Reading a minibinder's interface with a GBF-interacting protein domain

The binder covers a helical surface on its target, a GBF-interacting protein 1 N-terminal domain-containing protein from Pentapetalae. That surface mixes hydrophobic side chains with amide and acidic groups. All structures and outcomes here come from computation, not measurement.

Target: MSNIGVRASIPSNVRKTIQDIKEITGNHSEEEIYAMLRDCSMDPNETAQKLLLQVCTTLEGELNEATL

Starting 93-residue minibinder: SMKMAIIIATLIIFLRLINKLEKKGGIKVSEKTKKRAKRLLRKGMKGKELSDKEIKEIIKDFIAFDKMGDEIEKYVPPLGVKLFRQNVRILAN

Here is the predicted structure of the unmutated complex.
Amino acid sequence: MSNIGVRASIPSNVRKTIQDIKEITGNHSEEEIYAMLRDCSMDPNETAQKLLLQVCTTLEGELNEATL
Amino acid sequence: SMKMAIIIATLIIFLRLINKLEKKGGIKVSEKTKKRAKRLLRKGMKGKELSDKEIKEIIKDFIAFDKMGDEIEKYVPPLGVKLFRQNVRILAN
Repeated sequence: MSNIGVRASIPSNVRKTIQDIKEITGNHSEEEIYAMLRDCSMDPNETAQKLLLQVCTTLEGELNEATL
Repeated sequence: SMKMAIIIATLIIFLRLINKLEKKGGIKVSEKTKKRAKRLLRKGMKGKELSDKEIKEIIKDFIAFDKMGDEIEKYVPPLGVKLFRQNVRILAN
């Protein structure tokens, strides 16, 4: 029940853009990416760049051999 | 610093693109290049500044990879290549 509203809030017309960004940034939920898209006026380049800069503090786990 | 943040973001994209290229189609990047990129990314993520020599060397790797951009786009999302190219341009002045 509690998660249904969050999933329903992401429009279908932006889901491909969200997946493209997710493939670059790697460690973000669709909700996090959509929130950043809204903050960046739906610009995918700016969104991906800002998410990457945020990841700098948490990316150490993704650099393990298994994830790269 | 903004330059260091852009280098770190570019390293993340670089390693992601290399991984996708190697998985999909037999474009191989040298182990020396991958090891340097991983080491420098780990150093940057710990908040340590890269030396001028380290920055110069990794930017050379970025430029060489960027020259393969059109071929790379066959295997990876165009957004990743576009963002990488934009960042390399910023870093190379």

Initially, the binder's first helix lies against target L52, C56 and E23, its second reaches L59, and its fourth meets the region around I21, N45 and Q49. Every mutation is in the binder, and each variant is made from and compared with the best design so far.

True or false: K to L at position 38, with L to G at position 83, would favor binding?

Prediction: False; they strongly disfavor it. Binder K38 only grazes target L68, whereas L83 rests against target A48 and Q49. The variant has no reliable docking arrangement. Losing the leucine side chain is a plausible cause, though neither mutation is isolated.

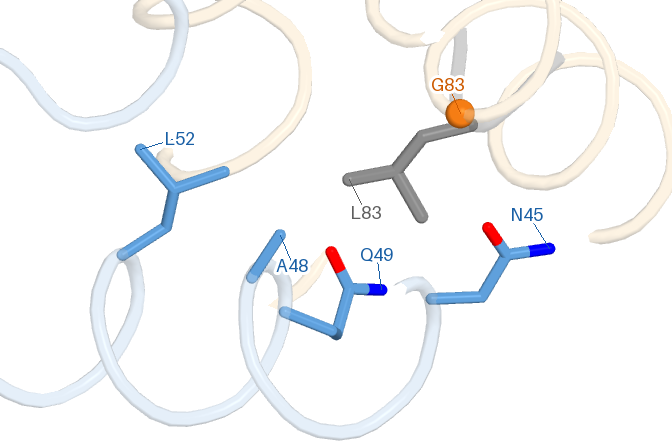
L to G at position 83, overlaid on the earlier pose near target A48 and Q49, with the old side chain gray, the new residue orange and target residues blue. Only one of the repeated predictions is pictured each time, with dashes for its possible hydrogen bonds; the description keeps to bonds found in a majority of the models.

What is the binding consequence of R to K at position 16 with R to Y at position 42?

Prediction: Essentially unaltered binding. Binder R16 brushes the target around E23 and I24, and the similarly charged lysine settles against I24 without evident gain. Position 42 makes no lasting contact either way. Neither mutation is kept.

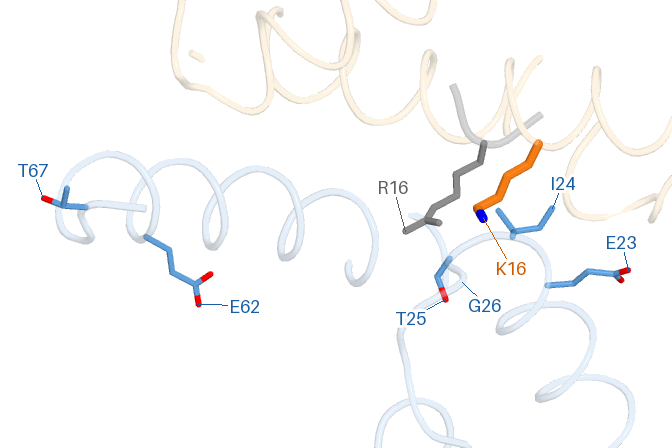
R to K at position 16, near target E23 and I24.

Is K to N at position 20, with L to Q at position 83, an upgrade?

Prediction: No, a large downgrade, with no dependable pose. Neutral asparagine cannot reproduce binder K20's salt bridge to target E23, and glutamine makes hydrophobic position 83 polar. Either could be responsible.

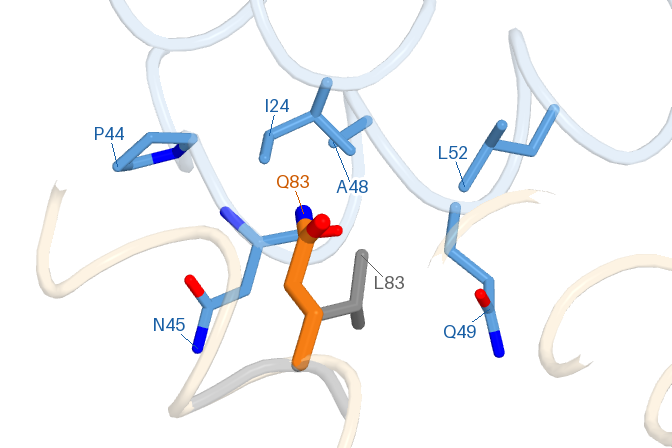
L to Q at position 83, overlaid on the earlier pose near target A48 and Q49.

What impact does R to Y at position 16 have on binding strength?

Prediction: Binding strength increases. Arginine's glancing contacts give way to tyrosine lying against target E23 and I24, probably because a rigid ring covers their carbon-rich portions well. Elsewhere, binder A5 gains target C56, while binder L79 loses target D20. This variant becomes the best design so far.

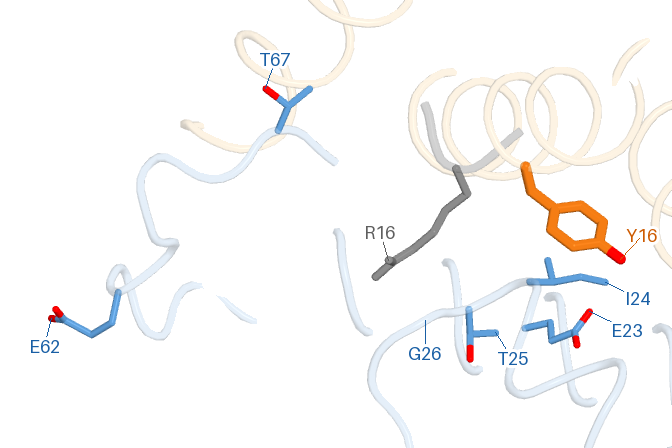
R to Y at position 16, near target E23 and I24.

Do A to M at position 9 and I to L at position 59 weaken or strengthen the binder's grip?

Prediction: They strengthen it. Binder A9 reaches only target L52, whereas the long, flexible methionine spans Q49, L52, L53 and C56. Binder position 59 stays off the interface, so fuller coverage by M9 is the likelier explanation, though untested alone. Binder A5 loses target C56 and binder M45 loses target V55. Both mutations carry forward.

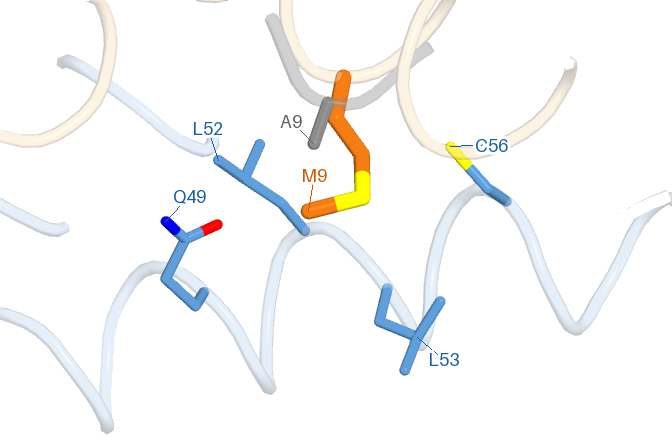
A to M at position 9, near target Q49, L52, L53 and C56.

How does Y to A at position 16 rate for binding?

Prediction: Very harmful, most likely. Alanine scarcely reaches target E23 and I24, which tyrosine covers, and binder M9 loses target Q49. A methyl group seems too small for this site.

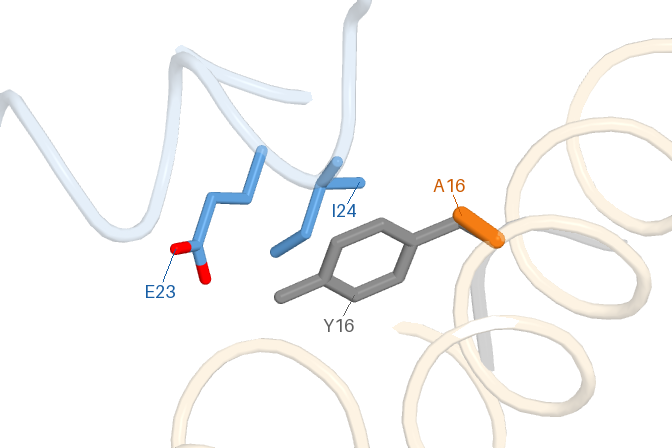
Y to A at position 16, with the old binder overlaid on the new pose near target E23 and I24.

True or false: K to R at position 82 would favor binding?

Prediction: False; binding is about the same. Both positively charged side chains merely skim target N45, so the swap changes little. It is not adopted here.

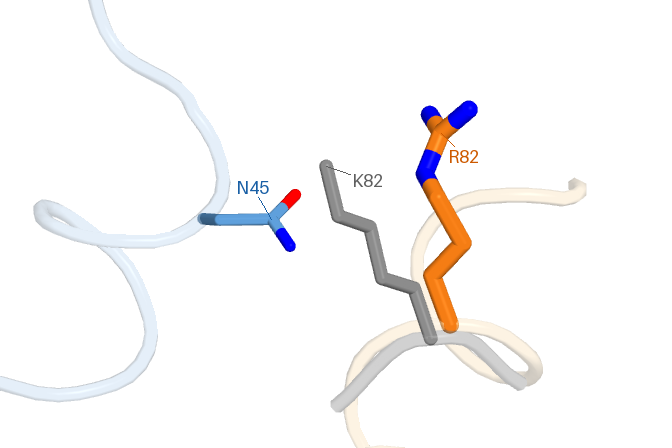
K to R at position 82, near target N45.

What is the binding consequence of G to S at position 44 with L to N at position 83?

Prediction: Greatly reduced binding, without a trustworthy pose. Binder G44 only grazes target L59, but L83 now nestles among target I24, N45, A48 and Q49. Asparagine is a poor hydrophobic substitute, although serine may contribute too.

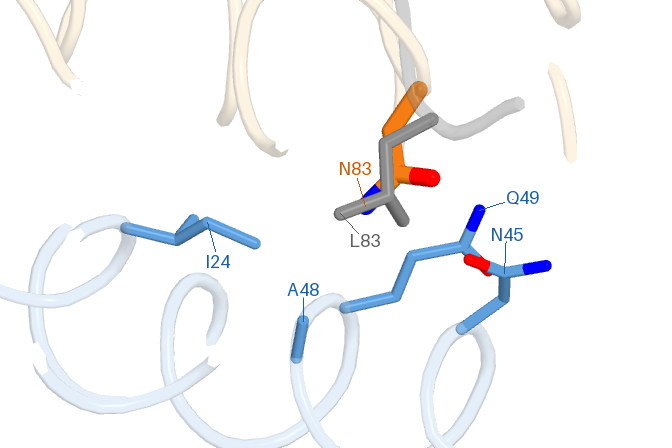
L to N at position 83, near target I24, N45, A48 and Q49.

Is P to L at position 77 an upgrade?

Prediction: No, a steep downgrade. Binder P77 sits in a loop against target D20, and with leucine the placement becomes uncertain. Proline restricts the backbone, which may hold the neighboring fourth helix in position.

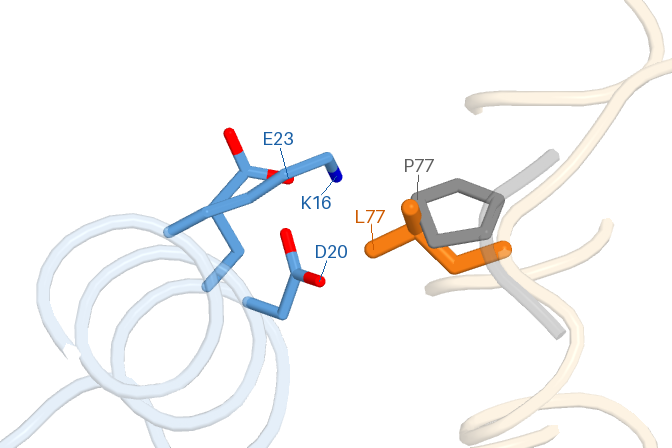
L in place of P at position 77, near target K16, D20 and E23.

What impact does L to N at position 83 have on its own?

Prediction: Binding strength decreases sharply, and no convincing pose emerges. This mutation is therefore damaging even without S44. Despite the target amides N45 and Q49 nearby, the site apparently needs leucine's hydrophobic bulk against target I24 and A48.

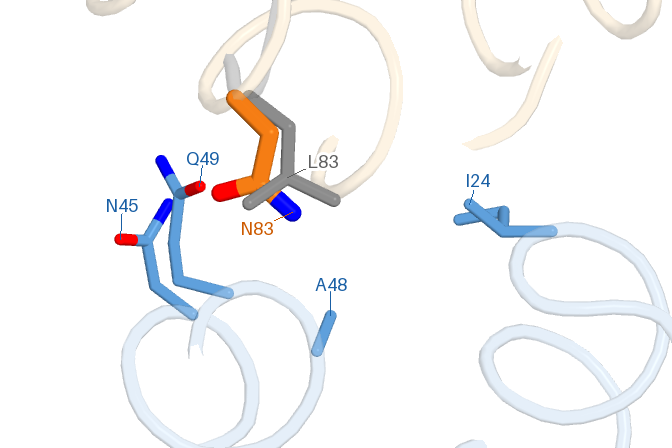
L to N at position 83, overlaid on the earlier pose near target I24, N45, A48 and Q49.

Do A to Y at position 5 and L to V at position 79 weaken or strengthen the grip?

Prediction: They weaken it greatly. Tyrosine turns light contact with target L53 and C56 into closer packing that includes T57. Valine keeps target I24 and P44 and adds D20, but gives up I21 and N45. Binder I12 gains target I24, and binder G80 forms a backbone hydrogen bond to target N45. However, binder L83 loses target I24 and A48, and binder M9 loses target Q49. Either mutation could drive this rearrangement, whose new contacts apparently fail to compensate.

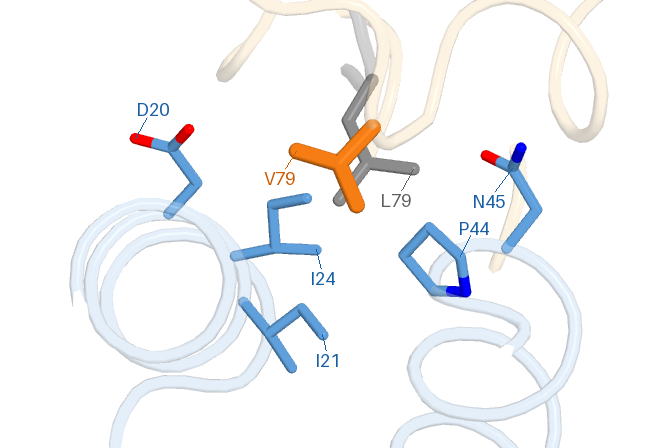
L to V at position 79, near target D20, I21, I24, P44 and N45.

How does Y to F at position 16 rate for binding?

Prediction: Very harmful, most likely. Phenylalanine still lies against target E23 and I24, although binder M9 loses target Q49. The missing hydroxyl seems to matter, but the contacts do not explain so large a drop.

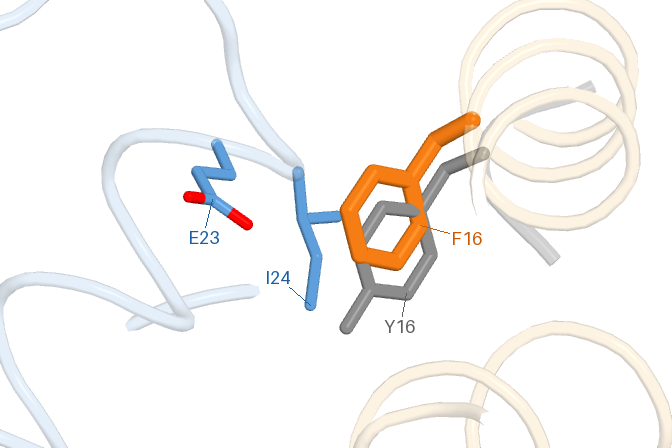
Y to F at position 16, near target E23 and I24.

True or false: I to A at position 18, with P to S at position 77, would favor binding?

Prediction: False; they strongly disfavor it. Serine replaces proline's packing against target D20 with a hydrogen bond, while binder position 18 has no lasting target contact in either form. Lost loop rigidity would fit the leucine result, but shrinking I18 could also destabilize the binder.

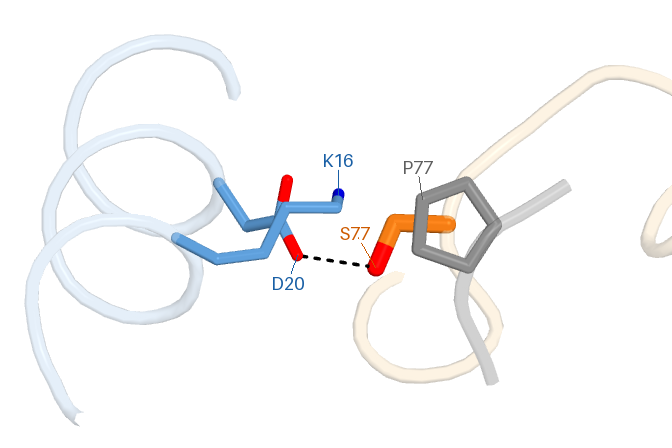
P to S at position 77, near target K16 and D20.

What is the binding consequence of M to I at position 45?

Prediction: Much reduced binding. Binder M45 leans on target L59, whereas isoleucine meets L63 instead. Its shorter, branched shape may be unable to preserve the original fit.

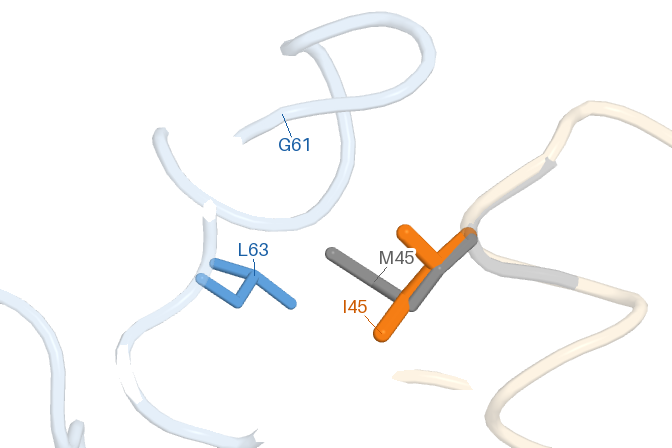
M to I at position 45, with the old binder overlaid on the new pose near target G61 and L63.

Is A to V at position 5, with I to S at position 12, an upgrade?

Prediction: No, a large downgrade. Valine engages target C56 and E60, and binder S1 gains a backbone hydrogen bond to E60. But serine abandons binder I12's contact with target L52, and binder M9 loses target Q49. Uncovering hydrophobic L52 is a plausible cost, though the mutations are not separated.

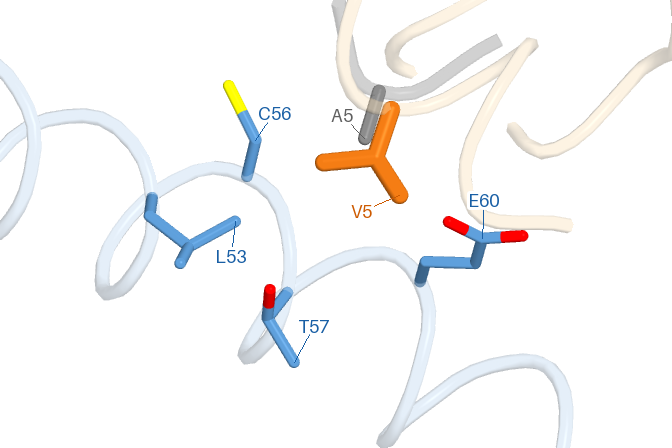
A to V at position 5, near target L53, C56, T57 and E60.

What impact does P to F at position 77 have on binding strength?

Prediction: Binding strength decreases sharply. Proline's contact with target D20 gives way to an unresolved pose. With small polar and large hydrophobic replacements all faring badly, proline's backbone geometry looks important.

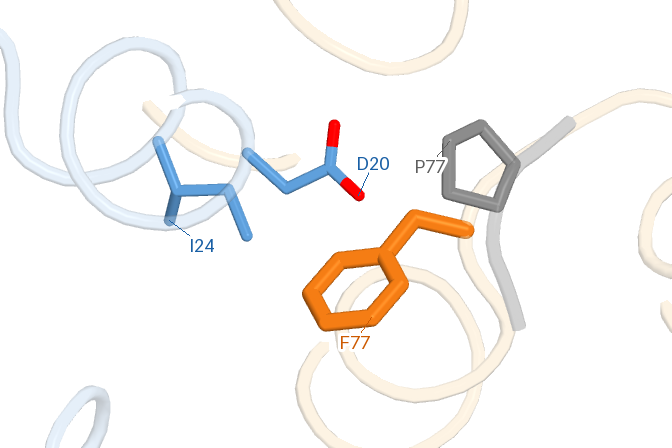
P to F at position 77, near target D20 and I24.

Does L to K at position 79 weaken or strengthen the grip?

Prediction: It weakens it greatly, leaving no credible docking. Binder L79 fits among target I21, I24, P44 and N45. Lysine would put a charge in this largely nonpolar hollow, which is probably costly.

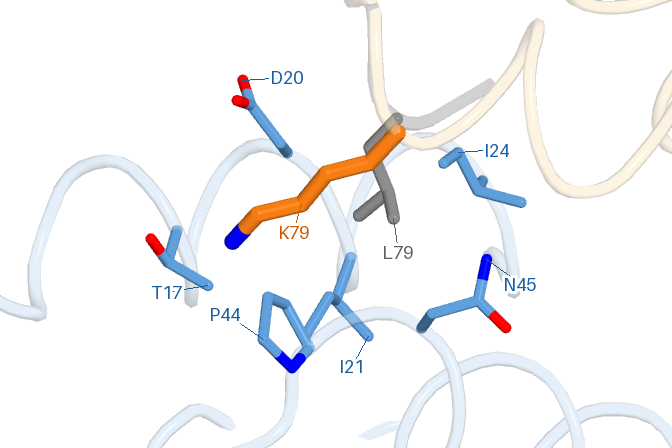
L to K at position 79, overlaid on the earlier pose near target I21, I24, P44 and N45.

How does A to V at position 5, with K to R at position 82, rate for binding?

Prediction: Beneficial, most likely. Alanine only brushes target L53 and C56, while valine rests against T57. Binder R82 still skims target N45 and is neutral alone, so valine's modest extra bulk probably supplies the gain. That also points to S12 as the liability in the earlier V5 variant. Both mutations are kept.

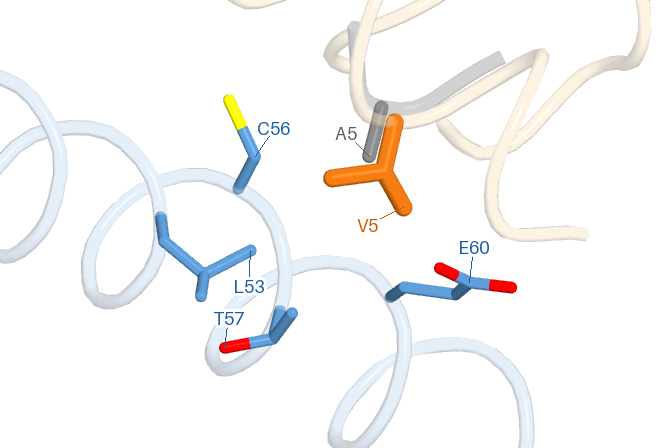
A to V at position 5, near target L53, C56, T57 and E60.

This last variant is the best overall, predicted to bind far better than the start. It carries V5, M9, Y16, L59 and R82.

Final binder: SMKMVIIIMTLIIFLYLINKLEKKGGIKVSEKTKKRAKRLLRKGMKGKELSDKEIKEILKDFIAFDKMGDEIEKYVPPLGVRLFRQNVRILAN

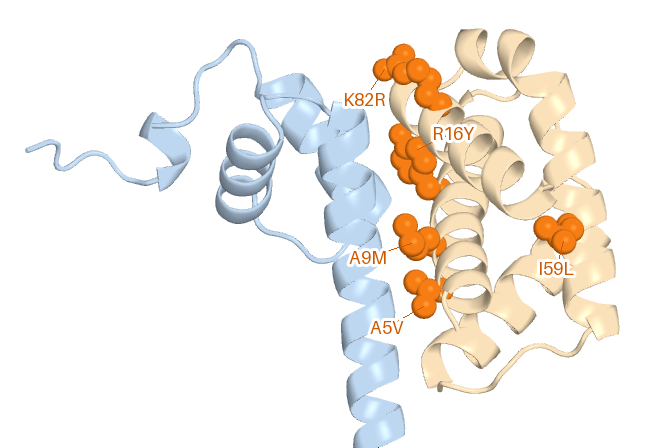
The final complex, with the target pale blue, the binder pale orange and side chains differing from the start as orange spheres.

The predictions favor hydrophobic coverage along the binder's first helix: V5 on target T57, I8 on C56, M9 across Q49, L52, L53 and C56, and I12 and I13 on L52. Target E23 and I24 suit tyrosine at binder position 16. They also favor keeping binder M45 on target L59, P77 against target D20, and leucines at binder positions 79 and 83 over target I21, I24, P44 and A48. Polar contacts complete the modelled interface, though none is tested alone: binder K20 pairs with target E23, binder Q86 and N87 hydrogen-bond to target Q49, and the backbone of binder S1 to target E60.

The predictions argue against replacing binder P77, putting glycine or polar side chains at 83, charging 79 and probably making 12 small and polar. Even similar-looking swaps, phenylalanine at 16 or isoleucine at 45, are expected to weaken binding greatly.